The binder, a nanobody, covers a patch of a bacterial antibiotic biosynthesis monooxygenase where helices run beside a strand, presenting a mix of hydrophobic, polar and charged side chains. Every structure and outcome here is computed rather than measured, with each effect judged by comparing predicted complexes.

Target sequence: MYGLIGRITTAPGKRDELIAILTPGGTMAGCISYVVAKATDDADAIYVTEVWESSEAHRASLALPQVKDAISRGRLLIAKFETIAATEPVGGIGI

Starting nanobody: QLQLVETGGGLVKPGGSLRLSCVVSGFNVKNRLMAWVRQAPGKELEWVSSIMESWGLEYYEDSVKGRFTISTDNAKNTLYLQMSSLKPEDTAVYYCARLVLQNDEVDYWGQGTQVTVSS

This is the structural model for those sequences.
């Protein structure tokens, strides 16, 4: 399994709009978990926690039309993107 | 400290190849929108190519498509531009740059490396 923990800071007042772009519903092949959460200490920040079957499955998702569309619209709202960690998930509840 | 250090420029004959390197410190190259920008003598800055590897973004200016390849080596935190089928009009100073995601403006520049294509 392949895990990603990212933090995104939006332009002021754009957090809810970015969340709507990132949470359209549906499933992605090889995606085990995809959680978008509001940061409690910054009104313009979110965390995205992802678990994938493999790093290859995550890479392949970037070629999906719905993912490309979300990235092209979402990048206009993003002031900063940080990778907090890449991980090797070993288990847990909900996965 | 943020640093962008370009190497690999030089003199090459038309039809030749060069690989430019940009060693990055202070941030992860794969997680930022990175670009090559060039300036020919007496001309305005021209965007050449951009990449954000972590998001699968890769773009090329039309005149370099099929001849130039942008890439990253994440272990070395290095941005590359592989240039082939070089033409005299590719003669320029090539800059490594970091772009602002929202508007493609440059927020950090390297010092540049000279590429000269001449017979």
């Amino acid at each position: 399994m392949y895990g990603l923990i990212g933090r995104i800071t939006t332009a002021p007042g754009k957090r809810d709009e970015l969340i709507a772009i990132l949470t359209p519903g549906g499933t992605m092949a090889g995606c085990i978990s995809y959680v978008v959460a509001k940061a409690t200490d910054d009104a313009d920040a979110i965390y995205v926690t992802e678990v994938w079957e493999s790093s290859e499955a995550h890479r392949a998702s970037l070629a999906l039309p719905q993912v490309k569309d979300a990235i092209s619209r979402g990048r206009l709202l993003i002031a900063k993107f940080e990778t907090i960690a890449a991980t090797e998930p070993v288990g847990g509840i909900g996965i | 400290q943020l640093q962008l250090v370009e190497t690999g420029g030089g003199l090459v004959k038309p039809g030749g190849s060069l690989r430019l390197s940009c060693v990055v410190s202070g941030f992860n190259v794969k997680n930022r929108l990175m670009a090559w920008v060039r300036q020919a003598p007496g001309k305005e800055l021209e965007w050449v190519s951009s990449i954000m590897e972590s998001w699968g973004l890769e773009y090329y200016e039309d005149s370099v498509k099929g001849r130039f390849t942008i890439s990253t080596d994440n272990a070395k935190n290095t941005l590359y531009l592989q240039m082939s089928s070089l033409k005299p009009e590719d003669t320029a100073v090539y800059y490594c740059a970091r772009l602002v995601l929202q508007n493609d403006e440059v927020d950090y520049w390297g010092q540049g490396t000279q590429v000269t294509v001449s017979s």

Residues are numbered sequentially along each chain, not by an antibody scheme, and belong to the binder unless marked as the target's. CDR1, CDR2 and CDR3 are the nanobody's binding loops. Each mutant is made from and compared with the parent sequence, meaning the best design so far.

Problem: The backbone of E53 in CDR2 hydrogen-bonds to target R59, and D104 in CDR3 forms a salt bridge with target R75. What does E53D+D104G do?

Solution: The mutant is predicted to bind far worse and has no reliable placement on the target. Glycine cannot form the salt bridge, a plausible cause, although the two replacements cannot be judged separately.

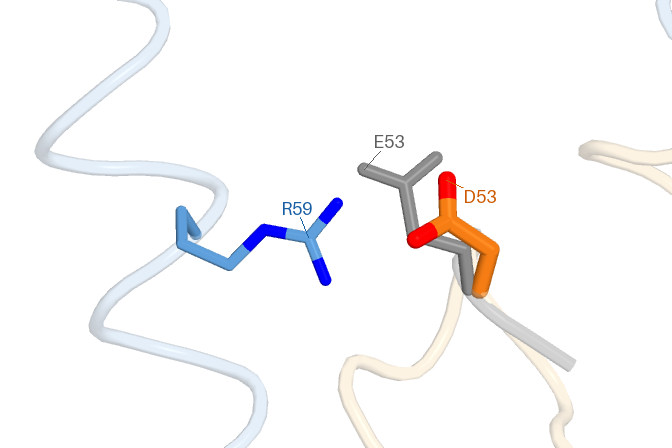
E53D near target R59, overlaid on the parent's pose, with the old side chain gray, the new one orange and the target blue. The close-ups each come from a single predicted structure, whose polar contacts are dashed; the discussion ignores those that don't recur across predictions.

Problem: L33 grazes target R75, M52 rests on target F81, and L57 lies against target I71. How does L33F+M52E+L57F fare?

Solution: It is predicted to bind far worse, with no dependable arrangement of the complex. A charge beside the ring of target F81 may be costly, and the phenylalanines may crowd their neighbours.

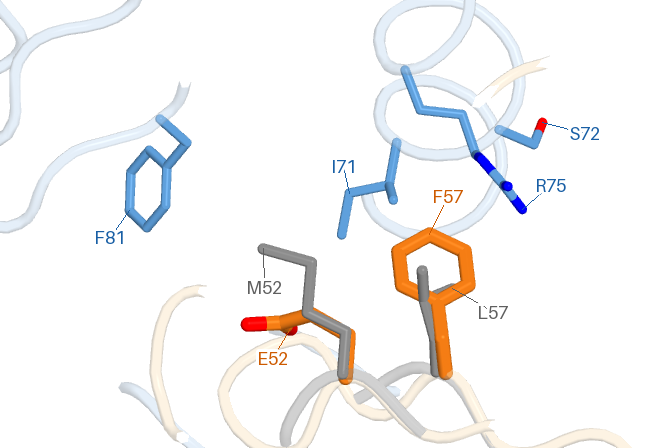
L57F and M52E on the parent's pose, with target I71, R75 and F81.

Problem: N31 touches target F81 and hydrogen-bonds to target T83, while W55 nestles among target I71, R75, I78 and F81. What follows from N31Q+W55L?

Solution: Predicted binding is far worse, and the nanobody's position becomes uncertain. Leucine is probably too small to span the surface that tryptophan covers, though the longer glutamine could also disturb the hydrogen bond.

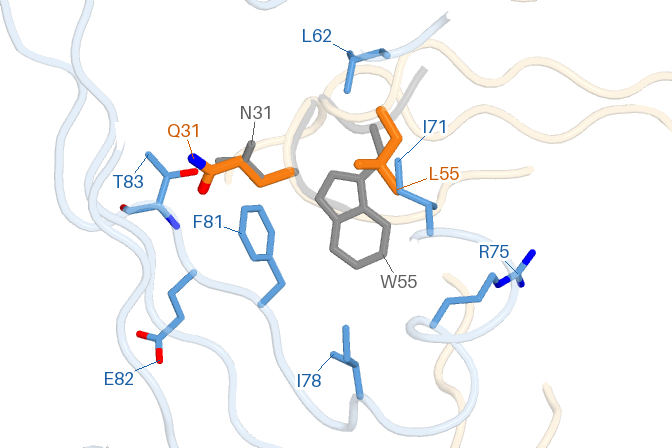
W55L and N31Q on the parent's pose, with target I71, I78, F81 and T83.

Problem: K30 has no stable partner, N31 meets target F81 and T83, and Q102 leans on target I78. What is the effect of K30G+N31D+Q102R?

Solution: This mutant is predicted to bind far worse. No trustworthy complex emerges, so contacts cannot show which replacement is responsible. One possibility is that glycine makes CDR1 too flexible.

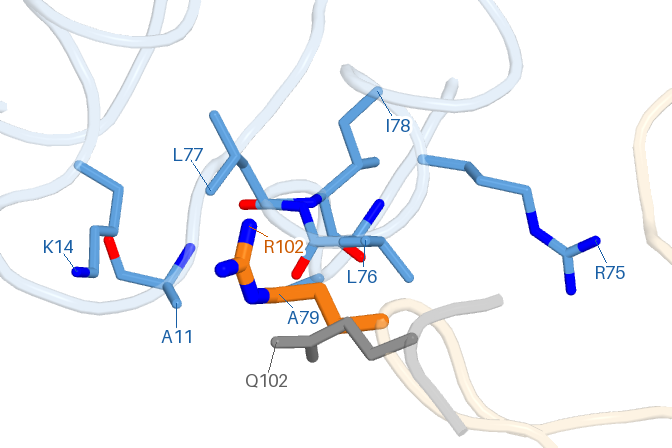
Q102R on the parent's pose, with target A11, L76, L77 and I78.

Problem: S54 brushes target H58, L62 and F81, and D104 pairs with target R75. Does S54T+D104T help or hurt?

Solution: With both threonines, the nanobody is predicted to bind far worse and cannot be placed with confidence. Threonine lacks the charge to complement target R75, and its branching may also fit poorly at position 54.

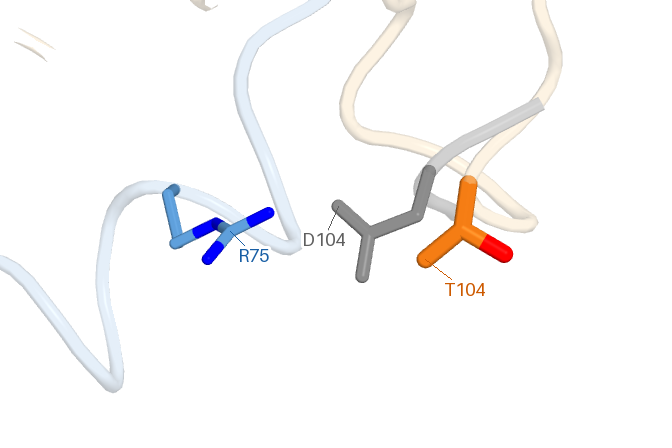
D104T on the parent's pose, beside target R75.

Problem: S54 lies just within reach of target H58, L62 and F81, while L101 hydrogen-bonds through its backbone to target R75. What comes of S54K+L101E?

Solution: The prediction is for far worse binding, without a settled orientation. Glutamate could in principle keep a backbone bond, so the trouble may lie in bringing charges close to hydrophobic target side chains.

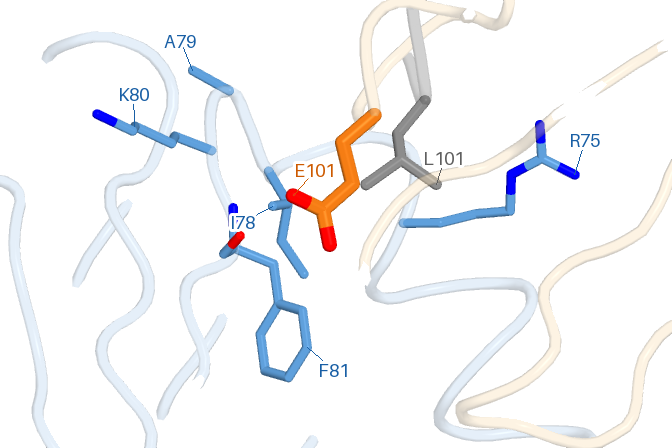
L101E on the parent's pose, with target R75, I78 and F81.

Problem: E53 makes its backbone bond to target R59, and Q102 contacts target I78. How does E53D+Q102E compare with the parent sequence?

Solution: It is predicted to bind far worse, and its contacts are too uncertain to read. A negative charge may be unwelcome against target I78, or the shorter aspartate may alter CDR2.

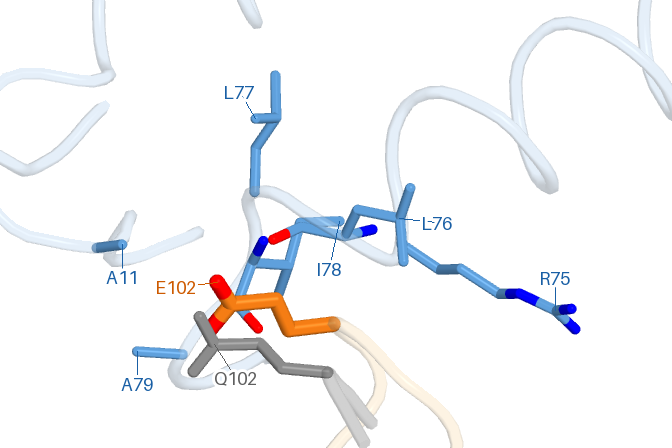
Q102E with target A11, L76, L77 and I78.

Problem: G56 skims target R59 and L62, and D104 offsets the charge of target R75. What happens with G56N+D104R?

Solution: Far worse binding is predicted, with no convincing fit. Arginine turns an attractive pair into two positive charges, which probably repel, although the replacement of glycine may contribute.

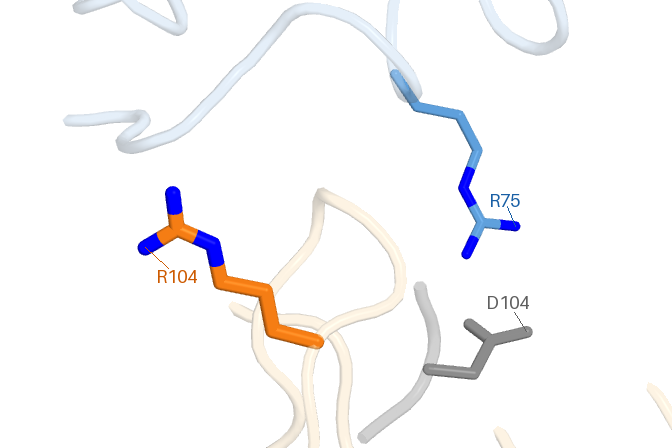
D104R on the parent's pose, next to target R75.

Problem: W55 covers target I71, R75, I78 and F81, G56 lightly meets target R59 and L62, and Q102 touches target I78. What does W55F+G56P+Q102D bring?

Solution: The mutant is predicted to bind far worse and finds no clear seat on the target. Any of the three could matter: phenylalanine offers less surface, proline restricts the backbone, and aspartate puts charge beside an isoleucine.

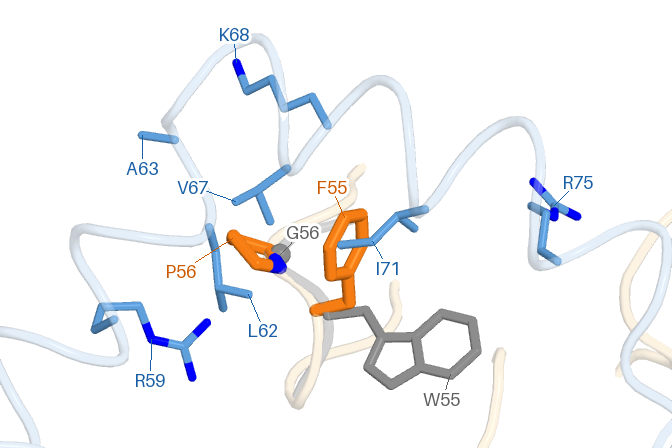
W55F and G56P on the parent's pose, with target R59, L62, I71 and R75.

Problem: In CDR3, Q102 sits against target I78, while V106 makes no lasting contact. How does Q102R+V106I turn out?

Solution: It is predicted to bind better and becomes the parent sequence. R102 reaches target L76 as well as I78, although W55 loses its contact with target R75. Arginine's long chain probably covers more of this hydrophobic stretch. I106 stays off the target, but an indirect contribution is possible.

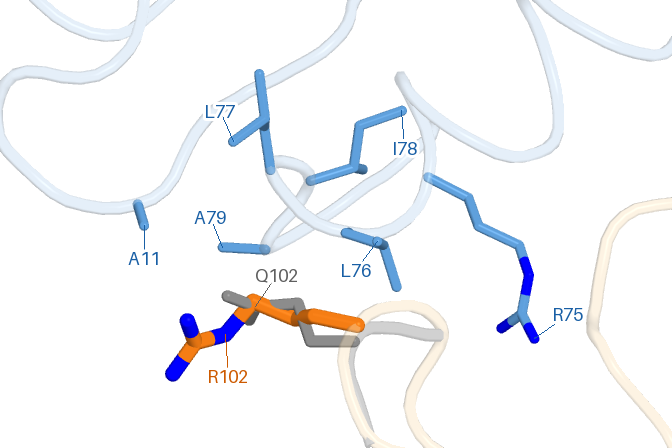
Q102R with target A11, L76, L77 and I78.

Problem: N31 engages target F81 and T83, while the L101 backbone and D104 side chain both hold target R75. What results from N31R+L101M+D104G?

Solution: Binding is predicted to be far worse, and the complex is poorly defined. Removing the salt bridge is again a suspect, as is fitting a bulky arginine against the target's strand.

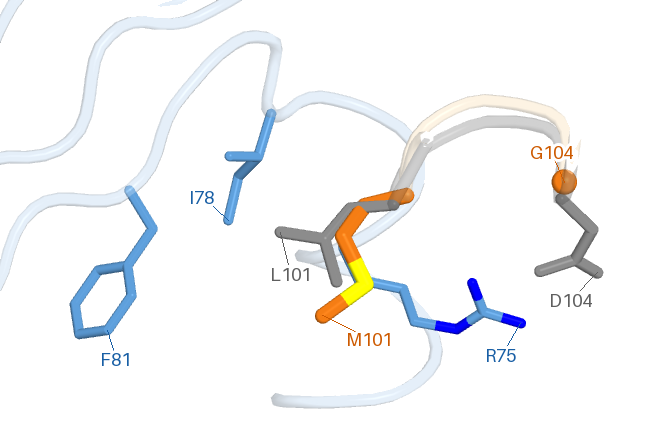
L101M and D104G on the parent's pose, with target R75, I78 and F81.

Problem: L101 has a backbone bond to target R75, and R102 lies along target L76 and I78. What about L101T+R102S?

Solution: This pair is predicted to bind far worse, leaving the nanobody's placement in doubt. Two short polar side chains probably give CDR3 too little surface to lay against the target.

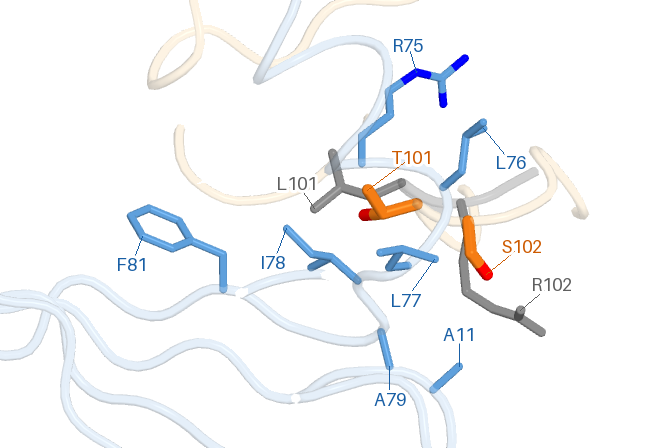
R102S and L101T with target R75, L76, I78 and F81.

Problem: N28 and N103 have no consistent partners, while N31 touches target F81 and hydrogen-bonds to target T83. What does N28T+N31D+N103T change?

Solution: The mutant is predicted to bind far better, and all three replacements are carried forward. D31 contacts target F81, E82 and T83, hydrogen-bonding to both the backbone and side chain of the last. Elsewhere, K30 gains a hydrogen bond to target T83, S54 settles against target F81, and W55 regains target R75. Aspartate's two acceptor oxygens may anchor CDR1 to the strand. Neither threonine makes a steady contact, though either could help shape its loop.

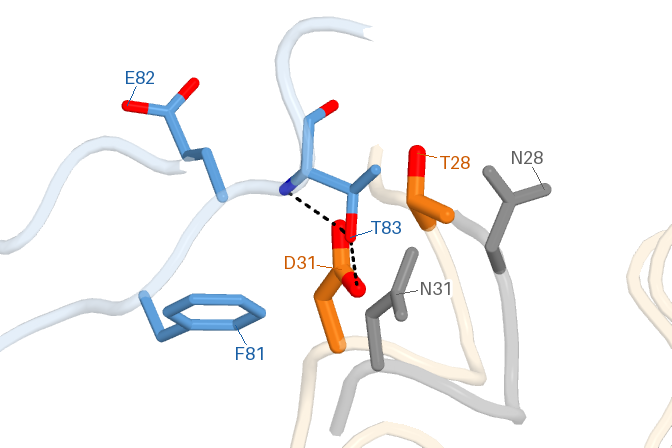
N31D and N28T with target F81, E82 and T83.

Problem: R32 presses against the like-charged target K80, and G56 grazes target R59 and L62. R102 now touches target A11, L76, L77 and I78 and hydrogen-bonds to the backbone of target L76. How does R32K+G56Y+R102V do?

Solution: It is predicted to bind far worse, with no credible docking position. Valine can match neither arginine's reach nor its side-chain hydrogen bond, and tyrosine may be too bulky at position 56.

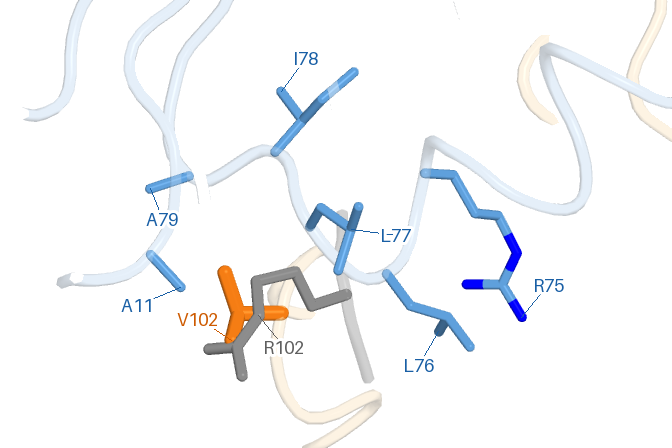
R102V with target A11, L76, L77 and I78.

Problem: K30 hydrogen-bonds to target T83, whereas E58 and V100 lack regular contacts. What is expected of K30G+E58T+V100L?

Solution: Far worse binding is predicted, and the interface is unresolved. Glycine may cost the bond to target T83 and loosen CDR1, but a role for the other replacements cannot be excluded.

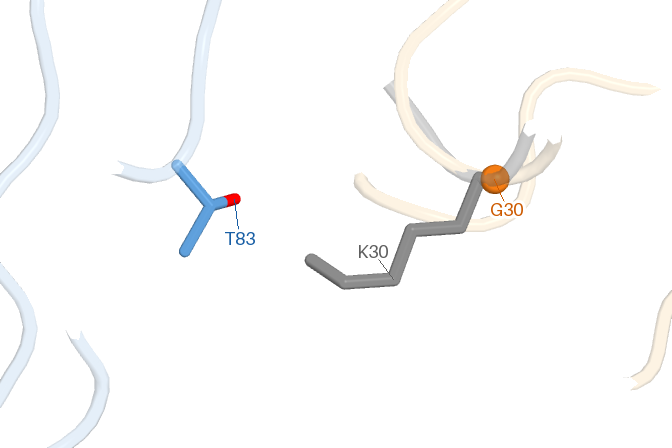
K30G on the parent's pose, near target T83.

Problem: R32 lies against target K80, and V100 has no persistent contact. Where does R32N+V100L lead?

Solution: Predicted to bind better, this mutant takes over as the parent sequence. N32 has no steady contact with the target, and L100 only brushes target R75. Relief of repulsion between two positive side chains is a likely reason, though neither replacement is tested alone. The result also suggests that V100L is not by itself behind the previous mutant's decline.

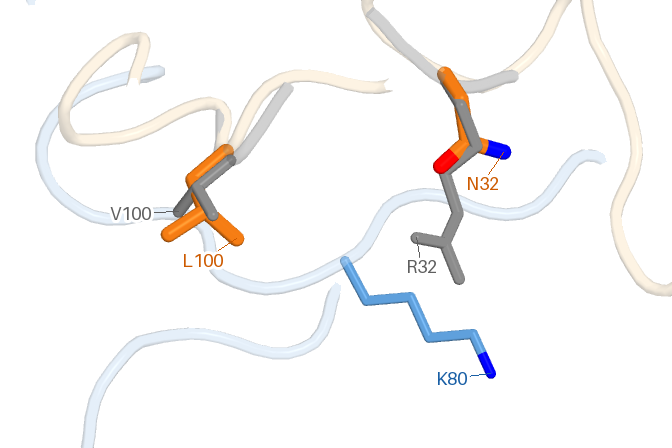
R32N and V100L with target K80.

Problem: G56 makes glancing contact with target R59 and L62, as the binder's Y59 does with target R75. What is the outcome of G56L+Y59R?

Solution: The mutant is predicted to bind about as well, so the parent sequence stays. L56 rests on target L62, while the binder's new R59 finds no stable partner. A small gain and a small loss may cancel, or neither may matter much. Evidently position 56 need not be glycine.

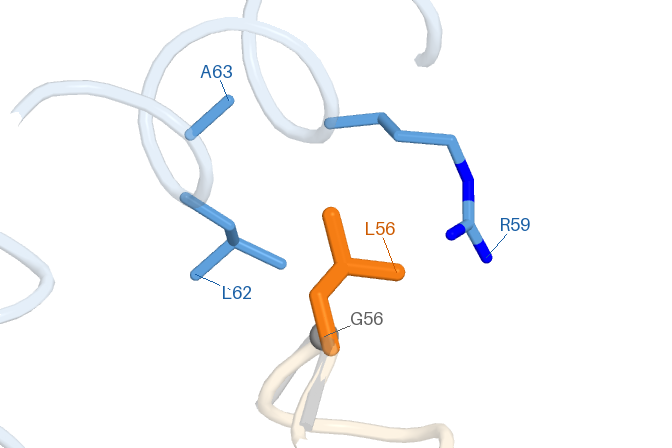
G56L with target R59, L62 and A63.

Problem: D31 contacts target F81, E82 and T83, and R102 spans target A11, L76, L77 and I78. What happens when D31N+R102Q restores the starting residues?

Solution: The nanobody is predicted to bind far worse. N31 keeps target F81 and one hydrogen bond to target T83, but loses target E82 and the bond to the strand's backbone. Q102 touches only target I78, and K30 lets go of target T83. This supports the value of D31 and R102 as a pair, without showing the share of each.

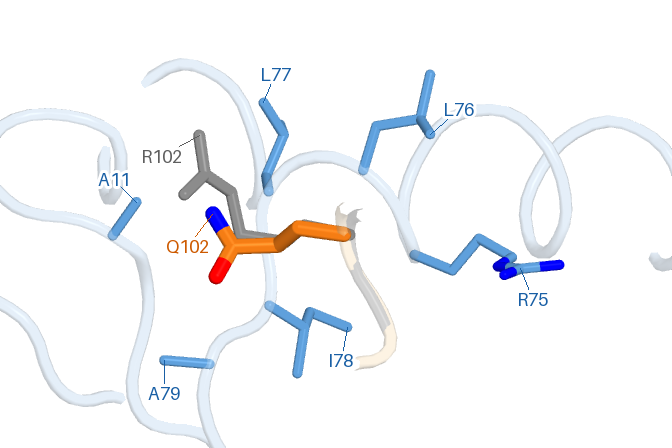
R102Q with target A11, L76, L77 and I78.

Problem: S54 rests against target F81, and D104 keeps its salt bridge to target R75. How does S54D+D104Y fare?

Solution: It is predicted to bind far worse, and no well-defined complex forms. Tyrosine cannot replace the charge pairing, and aspartate probably sits poorly against an aromatic ring.

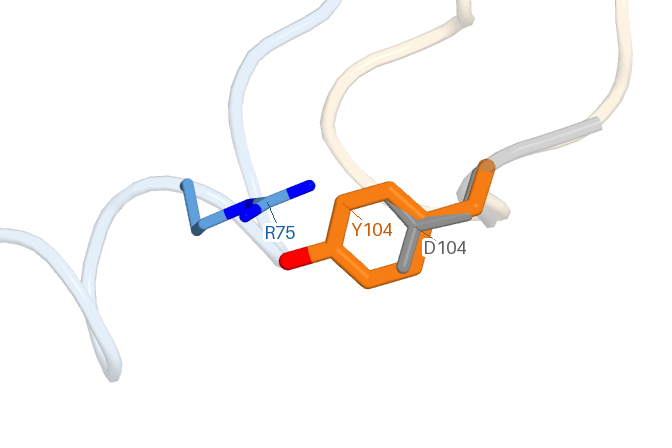
D104Y on the parent's pose, beside target R75.

The best design overall carries N28T+N31D+R32N+V100L+Q102R+N103T+V106I. It is predicted to bind far better than the starting nanobody, and its interface is modelled with confidence.

Final sequence: QLQLVETGGGLVKPGGSLRLSCVVSGFTVKDNLMAWVRQAPGKELEWVSSIMESWGLEYYEDSVKGRFTISTDNAKNTLYLQMSSLKPEDTAVYYCARLLLRTDEIDYWGQGTQVTVSS

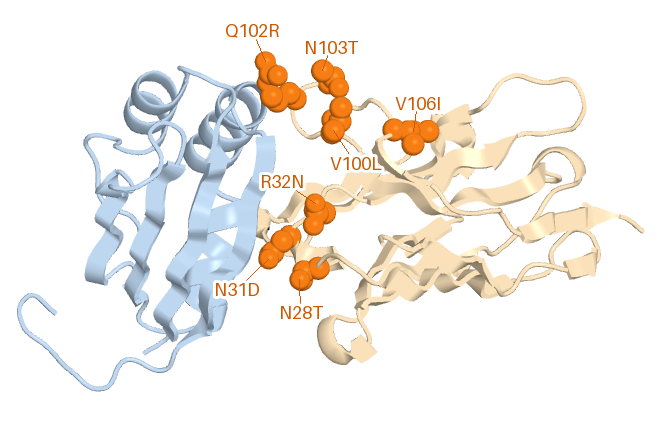
The whole final complex, with the target pale blue, the binder pale orange and side chains that differ from the start as orange spheres.

The predictions favor a binder that covers the hydrophobic patch of target I71, I78 and F81 and adds polar anchors around it. In CDR2, that means a broad aromatic side chain at W55, hydrophobic neighbours at M52 and L57, and a small neutral one at S54, with the E53 backbone bonding to target R59. In CDR1, they favor aspartate at position 31 and lysine at 30, both hydrogen-bonding to target T83, and a neutral residue at 32 near target K80. In CDR3, they favor a long arginine at 102 across target L76 to I78, leucine at 101 against target I78 with its backbone bonded to target R75, and aspartate at 104 to pair with that same arginine.

The predictions argue against removing the negative charge at 104, shrinking W55 or R102, placing glycine at 30, or adding charges at 52, 54 or 101. Because every mutant combines replacements, these preferences are inferences. N31D, Q102R and V100L each appear in a mutant predicted to bind far worse as well as in the best design, so a poor combination does not rule out all of its parts.